# Reading a nanobody interface with a bacterial deaminase

The target is a bacterial reactive intermediate/imine deaminase: MPASKKVPAPKGPYSPWVKAAGFIYVSGQGPVNPETGEVFLGDIAGQTRMTLDNIEAVLEDAGAHLSDVIKTTVFLTDIKNFGAMNEVYAGRFGAIRPARTTVQAAALPLGIAVEIDAVAVDPKAGRKITRLGDE

The starting binder is a nanobody: EVQLVESGGGVVQPGGSLRLSCAASGFTFSKYIMYWYRQAAGIERELIARISDRGIASYVDSVKGRFTISRDNSENTMYLQMNSLRAEDTGLYYCAAEEAGSLRHPVVMYWGQGTLVTVSS

A model of the two together, with the target as the first chain:
Amino acid sequence: MPASKKVPAPKGPYSPWVKAAGFIYVSGQGPVNPETGEVFLGDIAGQTRMTLDNIEAVLEDAGAHLSDVIKTTVFLTDIKNFGAMNEVYAGRFGAIRPARTTVQAAALPLGIAVEIDAVAVDPKAGRKITRLGDE
Amino acid sequence: EVQLVESGGGVVQPGGSLRLSCAASGFTFSKYIMYWYRQAAGIERELIARISDRGIASYVDSVKGRFTISRDNSENTMYLQMNSLRAEDTGLYYCAAEEAGSLRHPVVMYWGQGTLVTVSS
Repeated sequence: MPASKKVPAPKGPYSPWVKAAGFIYVSGQGPVNPETGEVFLGDIAGQTRMTLDNIEAVLEDAGAHLSDVIKTTVFLTDIKNFGAMNEVYAGRFGAIRPARTTVQAAALPLGIAVEIDAVAVDPKAGRKITRLGDE
Repeated sequence: EVQLVESGGGVVQPGGSLRLSCAASGFTFSKYIMYWYRQAAGIERELIARISDRGIASYVDSVKGRFTISRDNSENTMYLQMNSLRAEDTGLYYCAAEEAGSLRHPVVMYWGQGTLVTVSS
């Protein structure tokens, strides 16, 4: 199947997403323009926005949406960027509230400052998402 | 042995131009992403520009529109054309290299020794 032109091309021997056992695993995304391949090296808020846009595009290619995400991992090259990253993240995931890990990495590829991966439930699997406080 | 040797630094007035070069050896240049970093006194080294193995350039906001990164794979050389130079562009400019399309995670970065650019009136 041809890949969507809105999904960034992978930079190695991996898939943008894989479905198994009712889950969708999304490879780490970064602030790469999916049309041009240009890496956005601006501020952390802009990098986070593009990274999350790319995650959403990958999910949509896999037949899912951000509301299906249950786990994210956020990698930063500088943990001092947490606040600026988190403001953007909260605007996209605040109502969804996936489980999350955030860590500082020694380095990220391509000169980027933020990389995010995700795990989602495949909406066609018919499974319900439960989190603390749900009835 | 991997070597990156920068040249072209010097003293220039505000508004002036300089062209930096980075001569590379010890690896297949066309398979590497190339970078320029700069370090002002008392500040950590900062990324300013990158050019992919396919020639796609990216810039940080502070230099976008003023600086142009390029590469000549036949000469194993990367360049930085710096126009409209400002006092805050003063610093030590480093060439760096990262293998493109690699299964190698985490990142391995090779560094040059730097070339000094001073922008002063």

Residues are numbered sequentially along each chain, without an antibody scheme. The site spans three target loops, around Lys11, Val39 and Leu110. It offers hydrophobic side chains, exposed backbone, and charges at Lys11 and Glu38.

All structures and outcomes here are computed predictions and may not reflect real binding. Each trial alters the reference, meaning the best design so far.

## CDR3 and the Lys11 loop

Problem 1. The binder changes lysine 31 to aspartate, glycine 101 to tyrosine and serine 102 to glutamine. Lys31 has no steady contact, and the other two graze target Lys11. Does the binder attach better?

Solution. Yes, it is predicted to attach far better, and becomes the reference. Tyr101 lies against target Lys11, Gly12 and Pro13 and hydrogen-bonds to the Gly12 backbone. Gln102 forms a backbone-to-backbone hydrogen bond with Lys11, binder Glu98 gains contact with target Pro109, and Asp31 stays unengaged. The hold on the Lys11 loop probably helps, though no change is isolated.

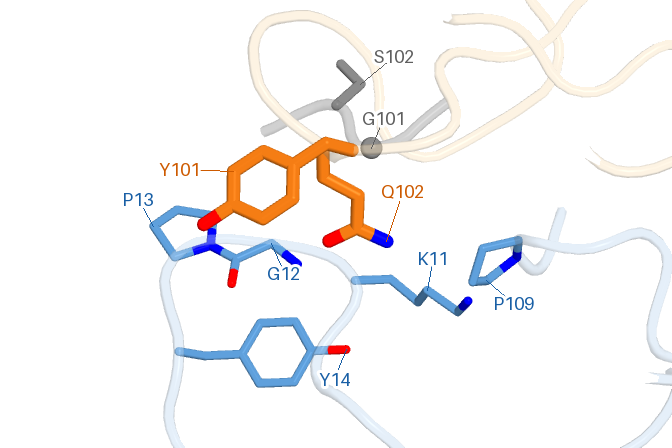
Serine 102 to glutamine and glycine 101 to tyrosine (old gray, new orange), beside target Lys11, Gly12 and Pro13 (blue). Throughout, dashed lines are the polar contacts of just the one model drawn; only those that persist from model to model count as bonds in the text.

## CDR2 and CDR3 across the site

Problem 2. Binder Ile56 rests against target Glu38. Is changing isoleucine 56 to valine a gain or a loss?

Solution. Seemingly neither: predicted binding is about the same, and the reference stays. Valine still reaches Glu38, so the extra carbon appears dispensable.

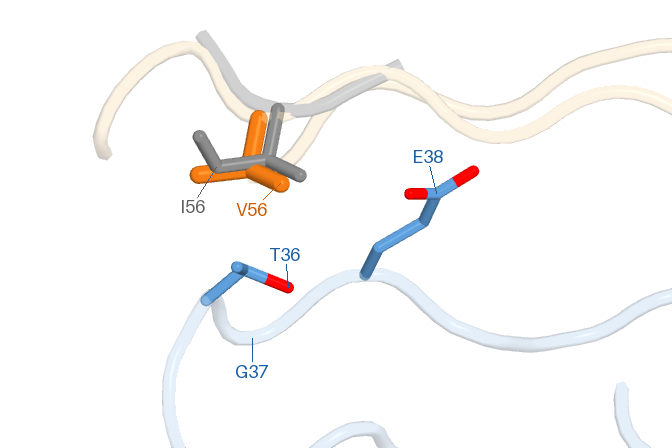
Isoleucine 56 to valine, beside target Thr36, Gly37 and Glu38.

Problem 3. Binder Tyr101 covers target Lys11, Gly12 and Pro13. Is tyrosine 101 to glutamate an upgrade or a downgrade?

Solution. A large predicted downgrade, with no reliable placement of the binder. Although glutamate could pair with lysine, it probably cannot replace a broad ring lying against backbone and proline.

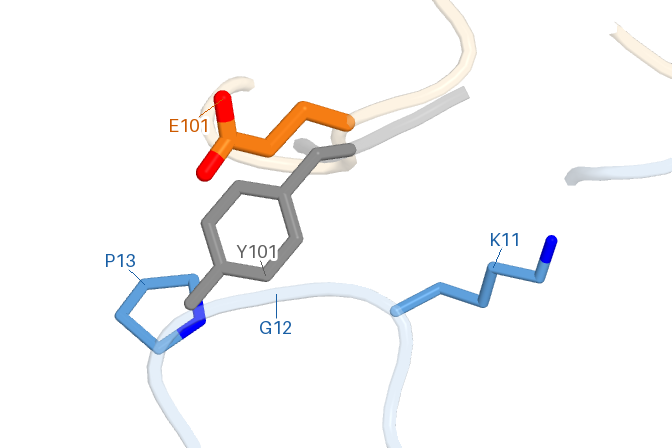
Tyrosine 101 to glutamate, beside target Lys11, Gly12 and Pro13.

Problem 4. The binder changes arginine 50 to methionine, serine 58 to histidine and tyrosine 101 to threonine. Arg50 and Ser58 both touch target Val39 and Leu41, and hydrogen-bond to the backbones of Leu110 and Val39 respectively. Tyr101 holds the Lys11 loop. Does binding strengthen?

Solution. No, predicted binding is far weaker, and the binder's position is uncertain. Replacing several hydrogen-bonding side chains may be responsible, but their effects cannot be separated.

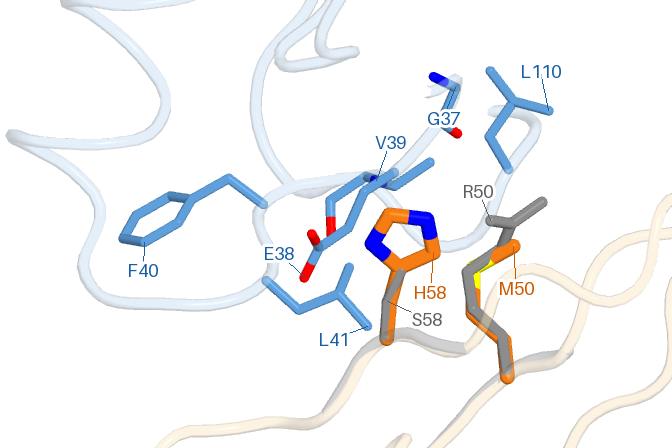
Arginine 50 to methionine and serine 58 to histidine, overlaid on the reference pose near target Val39, Leu41 and Leu110.

Problem 5. Take serine 58 to aspartate, tyrosine 101 to glycine and valine 107 to alanine. These binder residues respectively touch the target's Val39 loop, its Lys11 loop, and its Ala107 and Leu108. Does the binder attach better?

Solution. No, it is expected to attach far less well, and no dependable arrangement emerges. Shrinking two side chains and placing a charge near hydrophobic residues could each contribute.

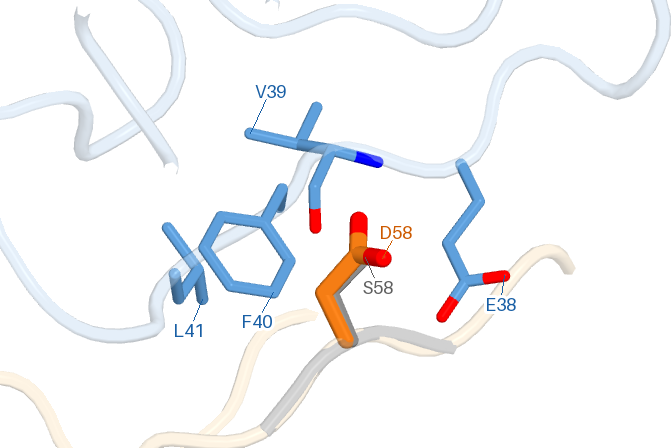
Serine 58 to aspartate, overlaid on the reference pose near target Glu38, Val39 and Leu41.

Problem 6. The binder changes tyrosine 101 to glycine, glutamine 102 to serine and arginine 104 to serine. Tyr101 and Gln102 hold the Lys11 loop, while Arg104 has no steady partner. Is this a gain or a loss?

Solution. Seemingly a loss in predicted binding. Gly101 only brushes target Leu110, while Ser102 hydrogen-bonds to target Tyr14 and binder Leu103 meets target Gln29 and Pro109. These new contacts apparently fail to replace the hold on the Lys11 and Gly12 backbone.

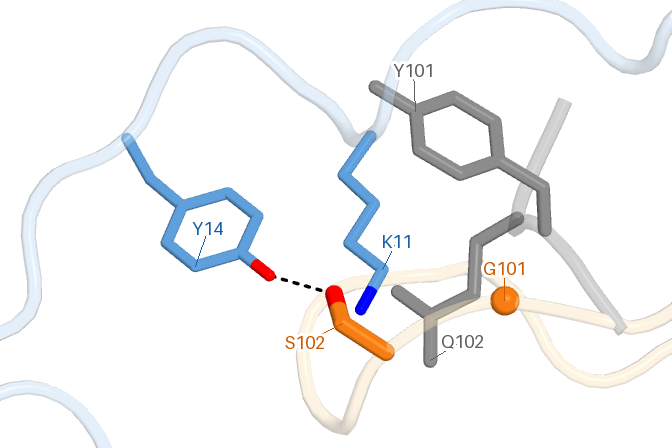
Glutamine 102 to serine and tyrosine 101 to glycine near target Lys11 and Tyr14, with the reference overlaid on the new pose.

Problem 7. Consider arginine 50 to lysine, serine 58 to glycine and tyrosine 101 to phenylalanine. The original binder residues hydrogen-bond to the target backbone at Leu110, Val39 and Gly12 respectively. Is this an upgrade or a downgrade?

Solution. A large computed downgrade, without a trustworthy structure. Lysine keeps the charge and phenylalanine the ring, but each change alters or removes a hydrogen-bonding group, which may explain the combined loss.

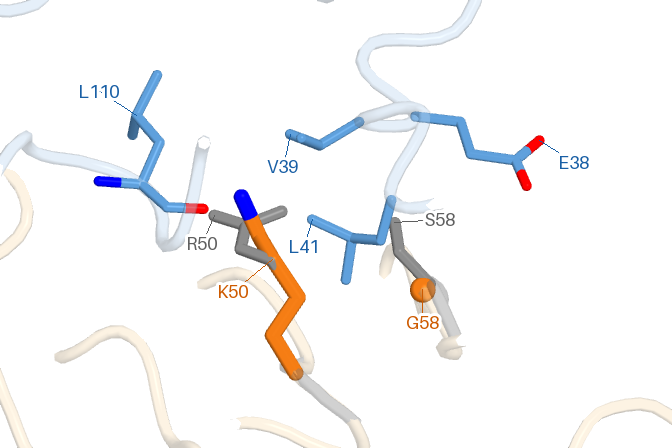
Arginine 50 to lysine and serine 58 to glycine, overlaid on the reference pose near target Val39, Leu41 and Leu110.

Problem 8. Binder Arg54 makes no lasting target contact. Does arginine 54 to glutamate strengthen binding?

Solution. Yes, predicted binding strengthens, and this becomes the reference. Glu54 forms a salt bridge with target Lys11. Reversing the charge plausibly replaces repulsion with attraction.

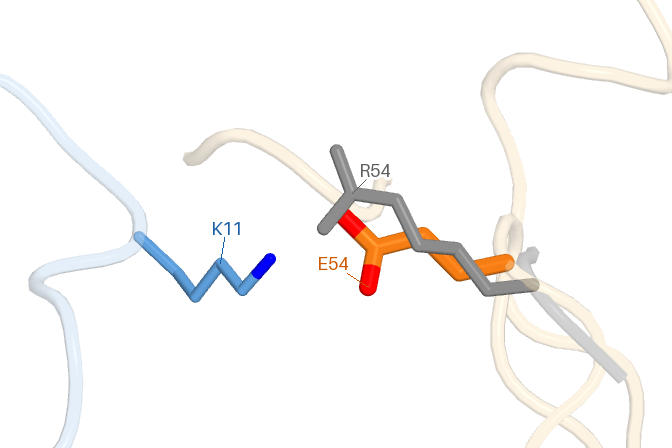
Arginine 54 to glutamate, beside target Lys11.

## The Leu110 loop and its neighbours

Problem 9. The binder changes tyrosine 35 to methionine, alanine 57 to proline and proline 106 to alanine. Tyr35 touches target Leu110 and hydrogen-bonds to the Gly111 backbone; Ala57 and Pro106 graze target Glu38 and Pro109 respectively. Does it attach better?

Solution. No, modelled attachment is far poorer. Met35 and Ala106 make no steady contact here, while Pro57 still grazes Glu38. This combination probably loosens the hold on the Leu110 loop, but no single change can be blamed.

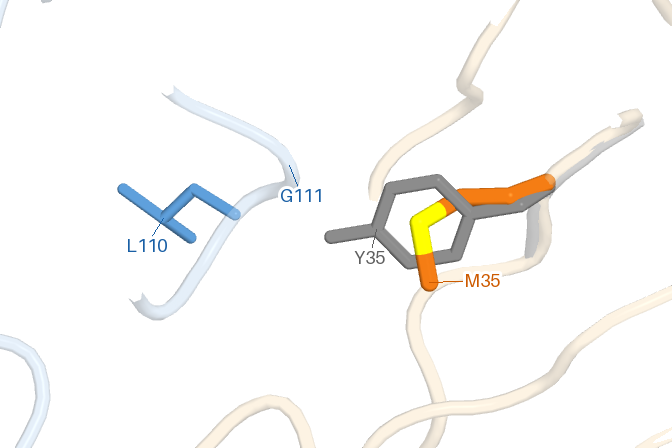
Tyrosine 35 to methionine, beside target Leu110 and Gly111.

Problem 10. Take tyrosine 35 to aspartate, serine 58 to methionine and tyrosine 59 to phenylalanine. Binder Tyr35 and Ser58 hydrogen-bond to target Gly111 and Val39 respectively, and Tyr59 skims target Leu41. Is this a gain or a loss?

Solution. Seemingly a large loss, and the prediction cannot place the binder reliably. Likely costs include losing both hydrogen-bonding hydroxyls and putting a charge beside target Leu110.

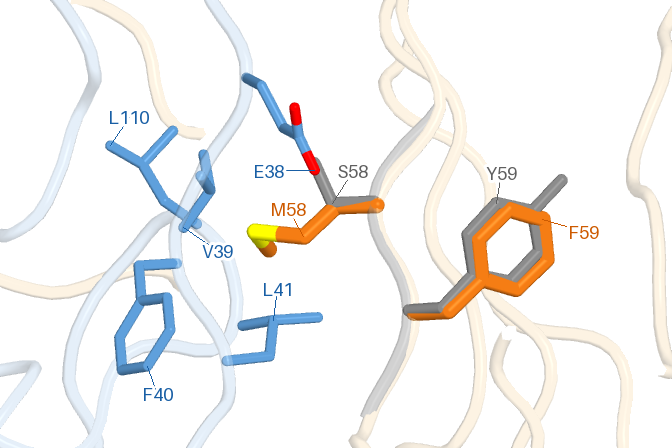
Serine 58 to methionine and tyrosine 59 to phenylalanine, overlaid on the reference pose near target Val39 and Leu41.

Problem 11. Binder Pro106 only just reaches target Pro109. Is proline 106 to alanine alone an upgrade or a downgrade?

Solution. A predicted downgrade. Ala106 has no steady contact, and neighbouring binder Val107 loses target Ala107 and Leu108. Proline's rigidity probably positions this stretch of CDR3.

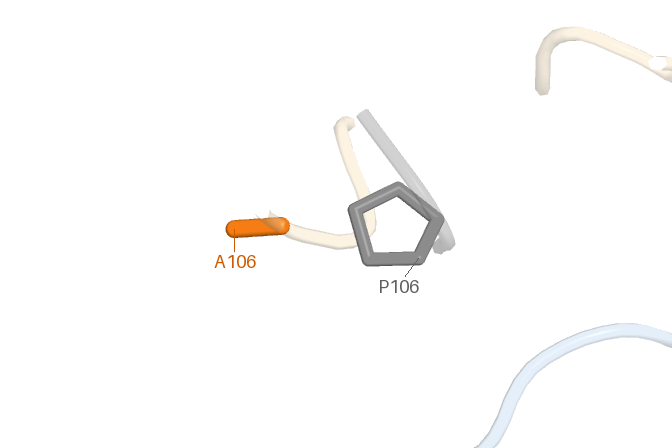
Proline 106 to alanine, with the reference overlaid on the new pose and no target residue close enough to draw.

Problem 12. The binder changes tyrosine 35 to histidine, glutamate 98 to histidine and tyrosine 101 to tryptophan. Glu98 touches target Pro109 and hydrogen-bonds to the Leu110 backbone; the tyrosines bond to target Gly111 and Gly12. Does binding strengthen?

Solution. No, computed binding is far weaker, with no clear docking position. The new rings may fit poorly or misplace hydrogen-bonding groups, though their individual effects are unknown.

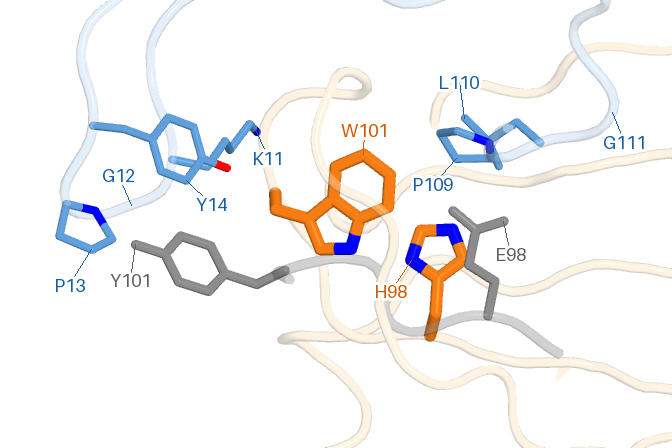
Tyrosine 101 to tryptophan and glutamate 98 to histidine, near target Gly12, Pro13, Pro109 and Leu110.

Problem 13. Consider isoleucine 33 to leucine, glutamate 54 to alanine and tyrosine 59 to phenylalanine. Binder Glu54 pairs with target Lys11, while Ile33 and Tyr59 brush target Leu110 and Leu41 respectively. Does the binder attach better?

Solution. No, it is predicted to attach far less well, and its placement is unreliable. Alanine cannot form the salt bridge, but the contacts do not fully explain so large a drop.

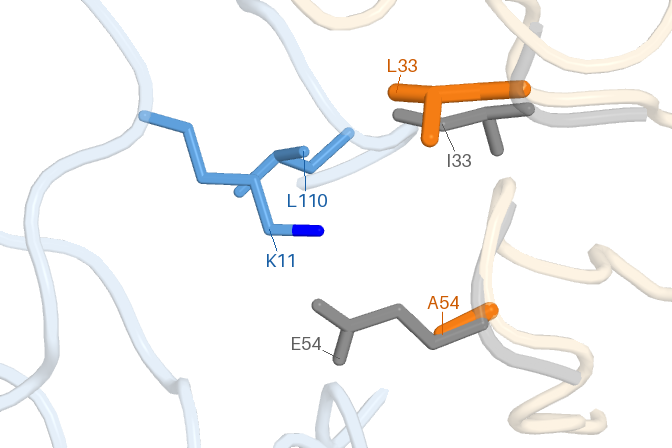
Isoleucine 33 to leucine and glutamate 54 to alanine, near target Lys11 and Leu110.

Problem 14. Binder Glu98 meets target Pro109 and the Leu110 backbone. Is glutamate 98 to methionine a gain or a loss?

Solution. A large predicted loss, leaving no convincing bound structure. Methionine has similar reach but lacks the carboxylate, suggesting that the hydrogen bond matters here.

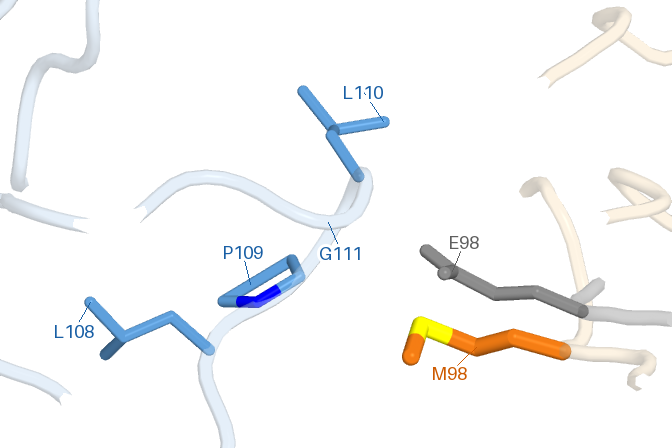
Glutamate 98 to methionine, beside target Leu108, Pro109, Leu110 and Gly111.

Problem 15. The binder changes tyrosine 35 to methionine, arginine 50 to leucine and alanine 57 to proline. Tyr35 contacts target Leu110 and Gly111, Arg50 contacts target Val39, Leu41 and the Leu110 backbone, and Ala57 grazes target Glu38. Is this an upgrade or a downgrade?

Solution. A predicted upgrade, and the new reference. Met35 touches target Leu110, Leu50 nestles against Val39, Leu41 and Leu110, and binder Val60 reaches Leu41. The Glu54 salt bridge disappears, as do the hydrogen bonds from positions 35 and 50.

Trial 9 also contains Met35 and Pro57, but keeps Arg50 and loses Pro106. Here, Met35 and Leu50 plausibly form a continuous hydrophobic surface that outweighs the lost polar contacts.

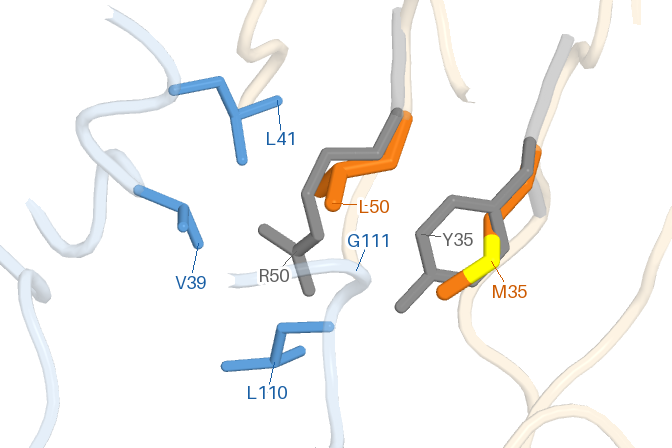
Arginine 50 to leucine and tyrosine 35 to methionine, near target Val39, Leu41, Leu110 and Gly111.

## The surface at Gly12 and Pro13

Problem 16. Binder Tyr101 still covers target Lys11 through Pro13 and hydrogen-bonds to Gly12. Does tyrosine 101 to glycine alone strengthen binding?

Solution. No, predicted binding weakens. Gly101 merely skims the loop, and binder Gln102 loses its backbone bond to target Lys11. Binder Asp53 and Glu54 gain salt bridges with Lys11, but these apparently cannot compensate for the missing tyrosine.

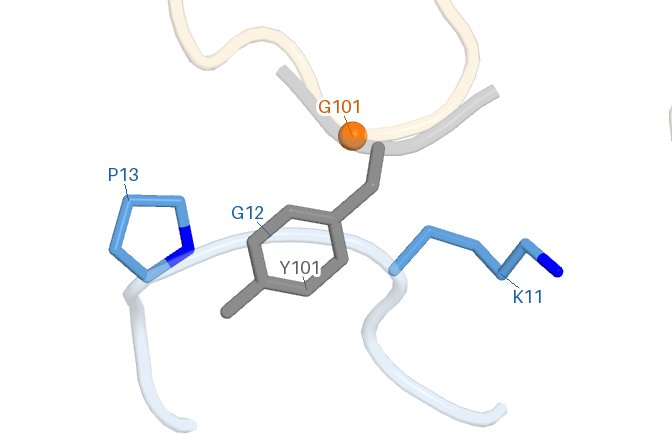
Tyrosine 101 to glycine, beside target Lys11, Gly12 and Pro13.

## The whole interface

The best design comes from trial 15: EVQLVESGGGVVQPGGSLRLSCAASGFTFSDYIMMWYRQAAGIERELIALISDEGIPSYVDSVKGRFTISRDNSENTMYLQMNSLRAEDTGLYYCAAEEAYQLRHPVVMYWGQGTLVTVSS

It carries Asp31, Tyr101 and Gln102 from trial 1, Glu54 from trial 8, and Met35, Leu50 and Pro57 from trial 15. It is predicted to bind far better than the start, with a confidently modelled interface.

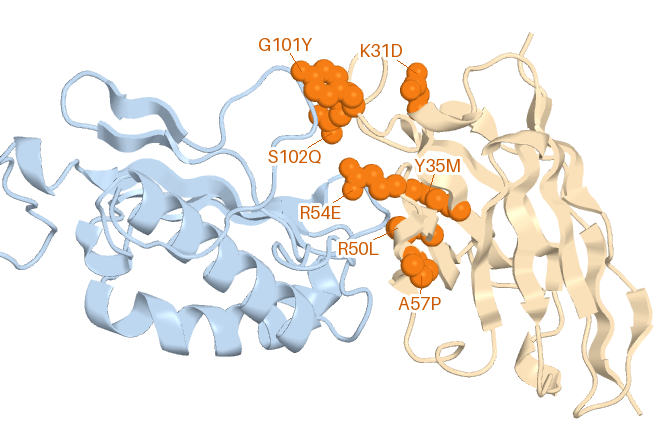
The final complex, with the target pale blue, the binder pale orange and side chains that differ from the start as orange spheres.

The predictions favor a binder that covers target Val39, Leu41 and Leu110 with hydrophobic side chains, here Met35, Leu47, Leu50 and Val60 together. Around that patch, they favor hydrogen bonds to the target backbone: Tyr101 to Gly12, Glu98 to Leu110, and the main chain of residue 102 to Lys11. Ser58 adds another to Val39, although it is never tested alone.

In the binder, rigid Pro106 appears to support Val107, position 54 favors glutamate over arginine, and position 56 accepts isoleucine or valine. The predictions argue against replacing Tyr101 with a small or acidic residue, making Glu98 nonpolar, or discarding Pro106 simply because it makes little contact.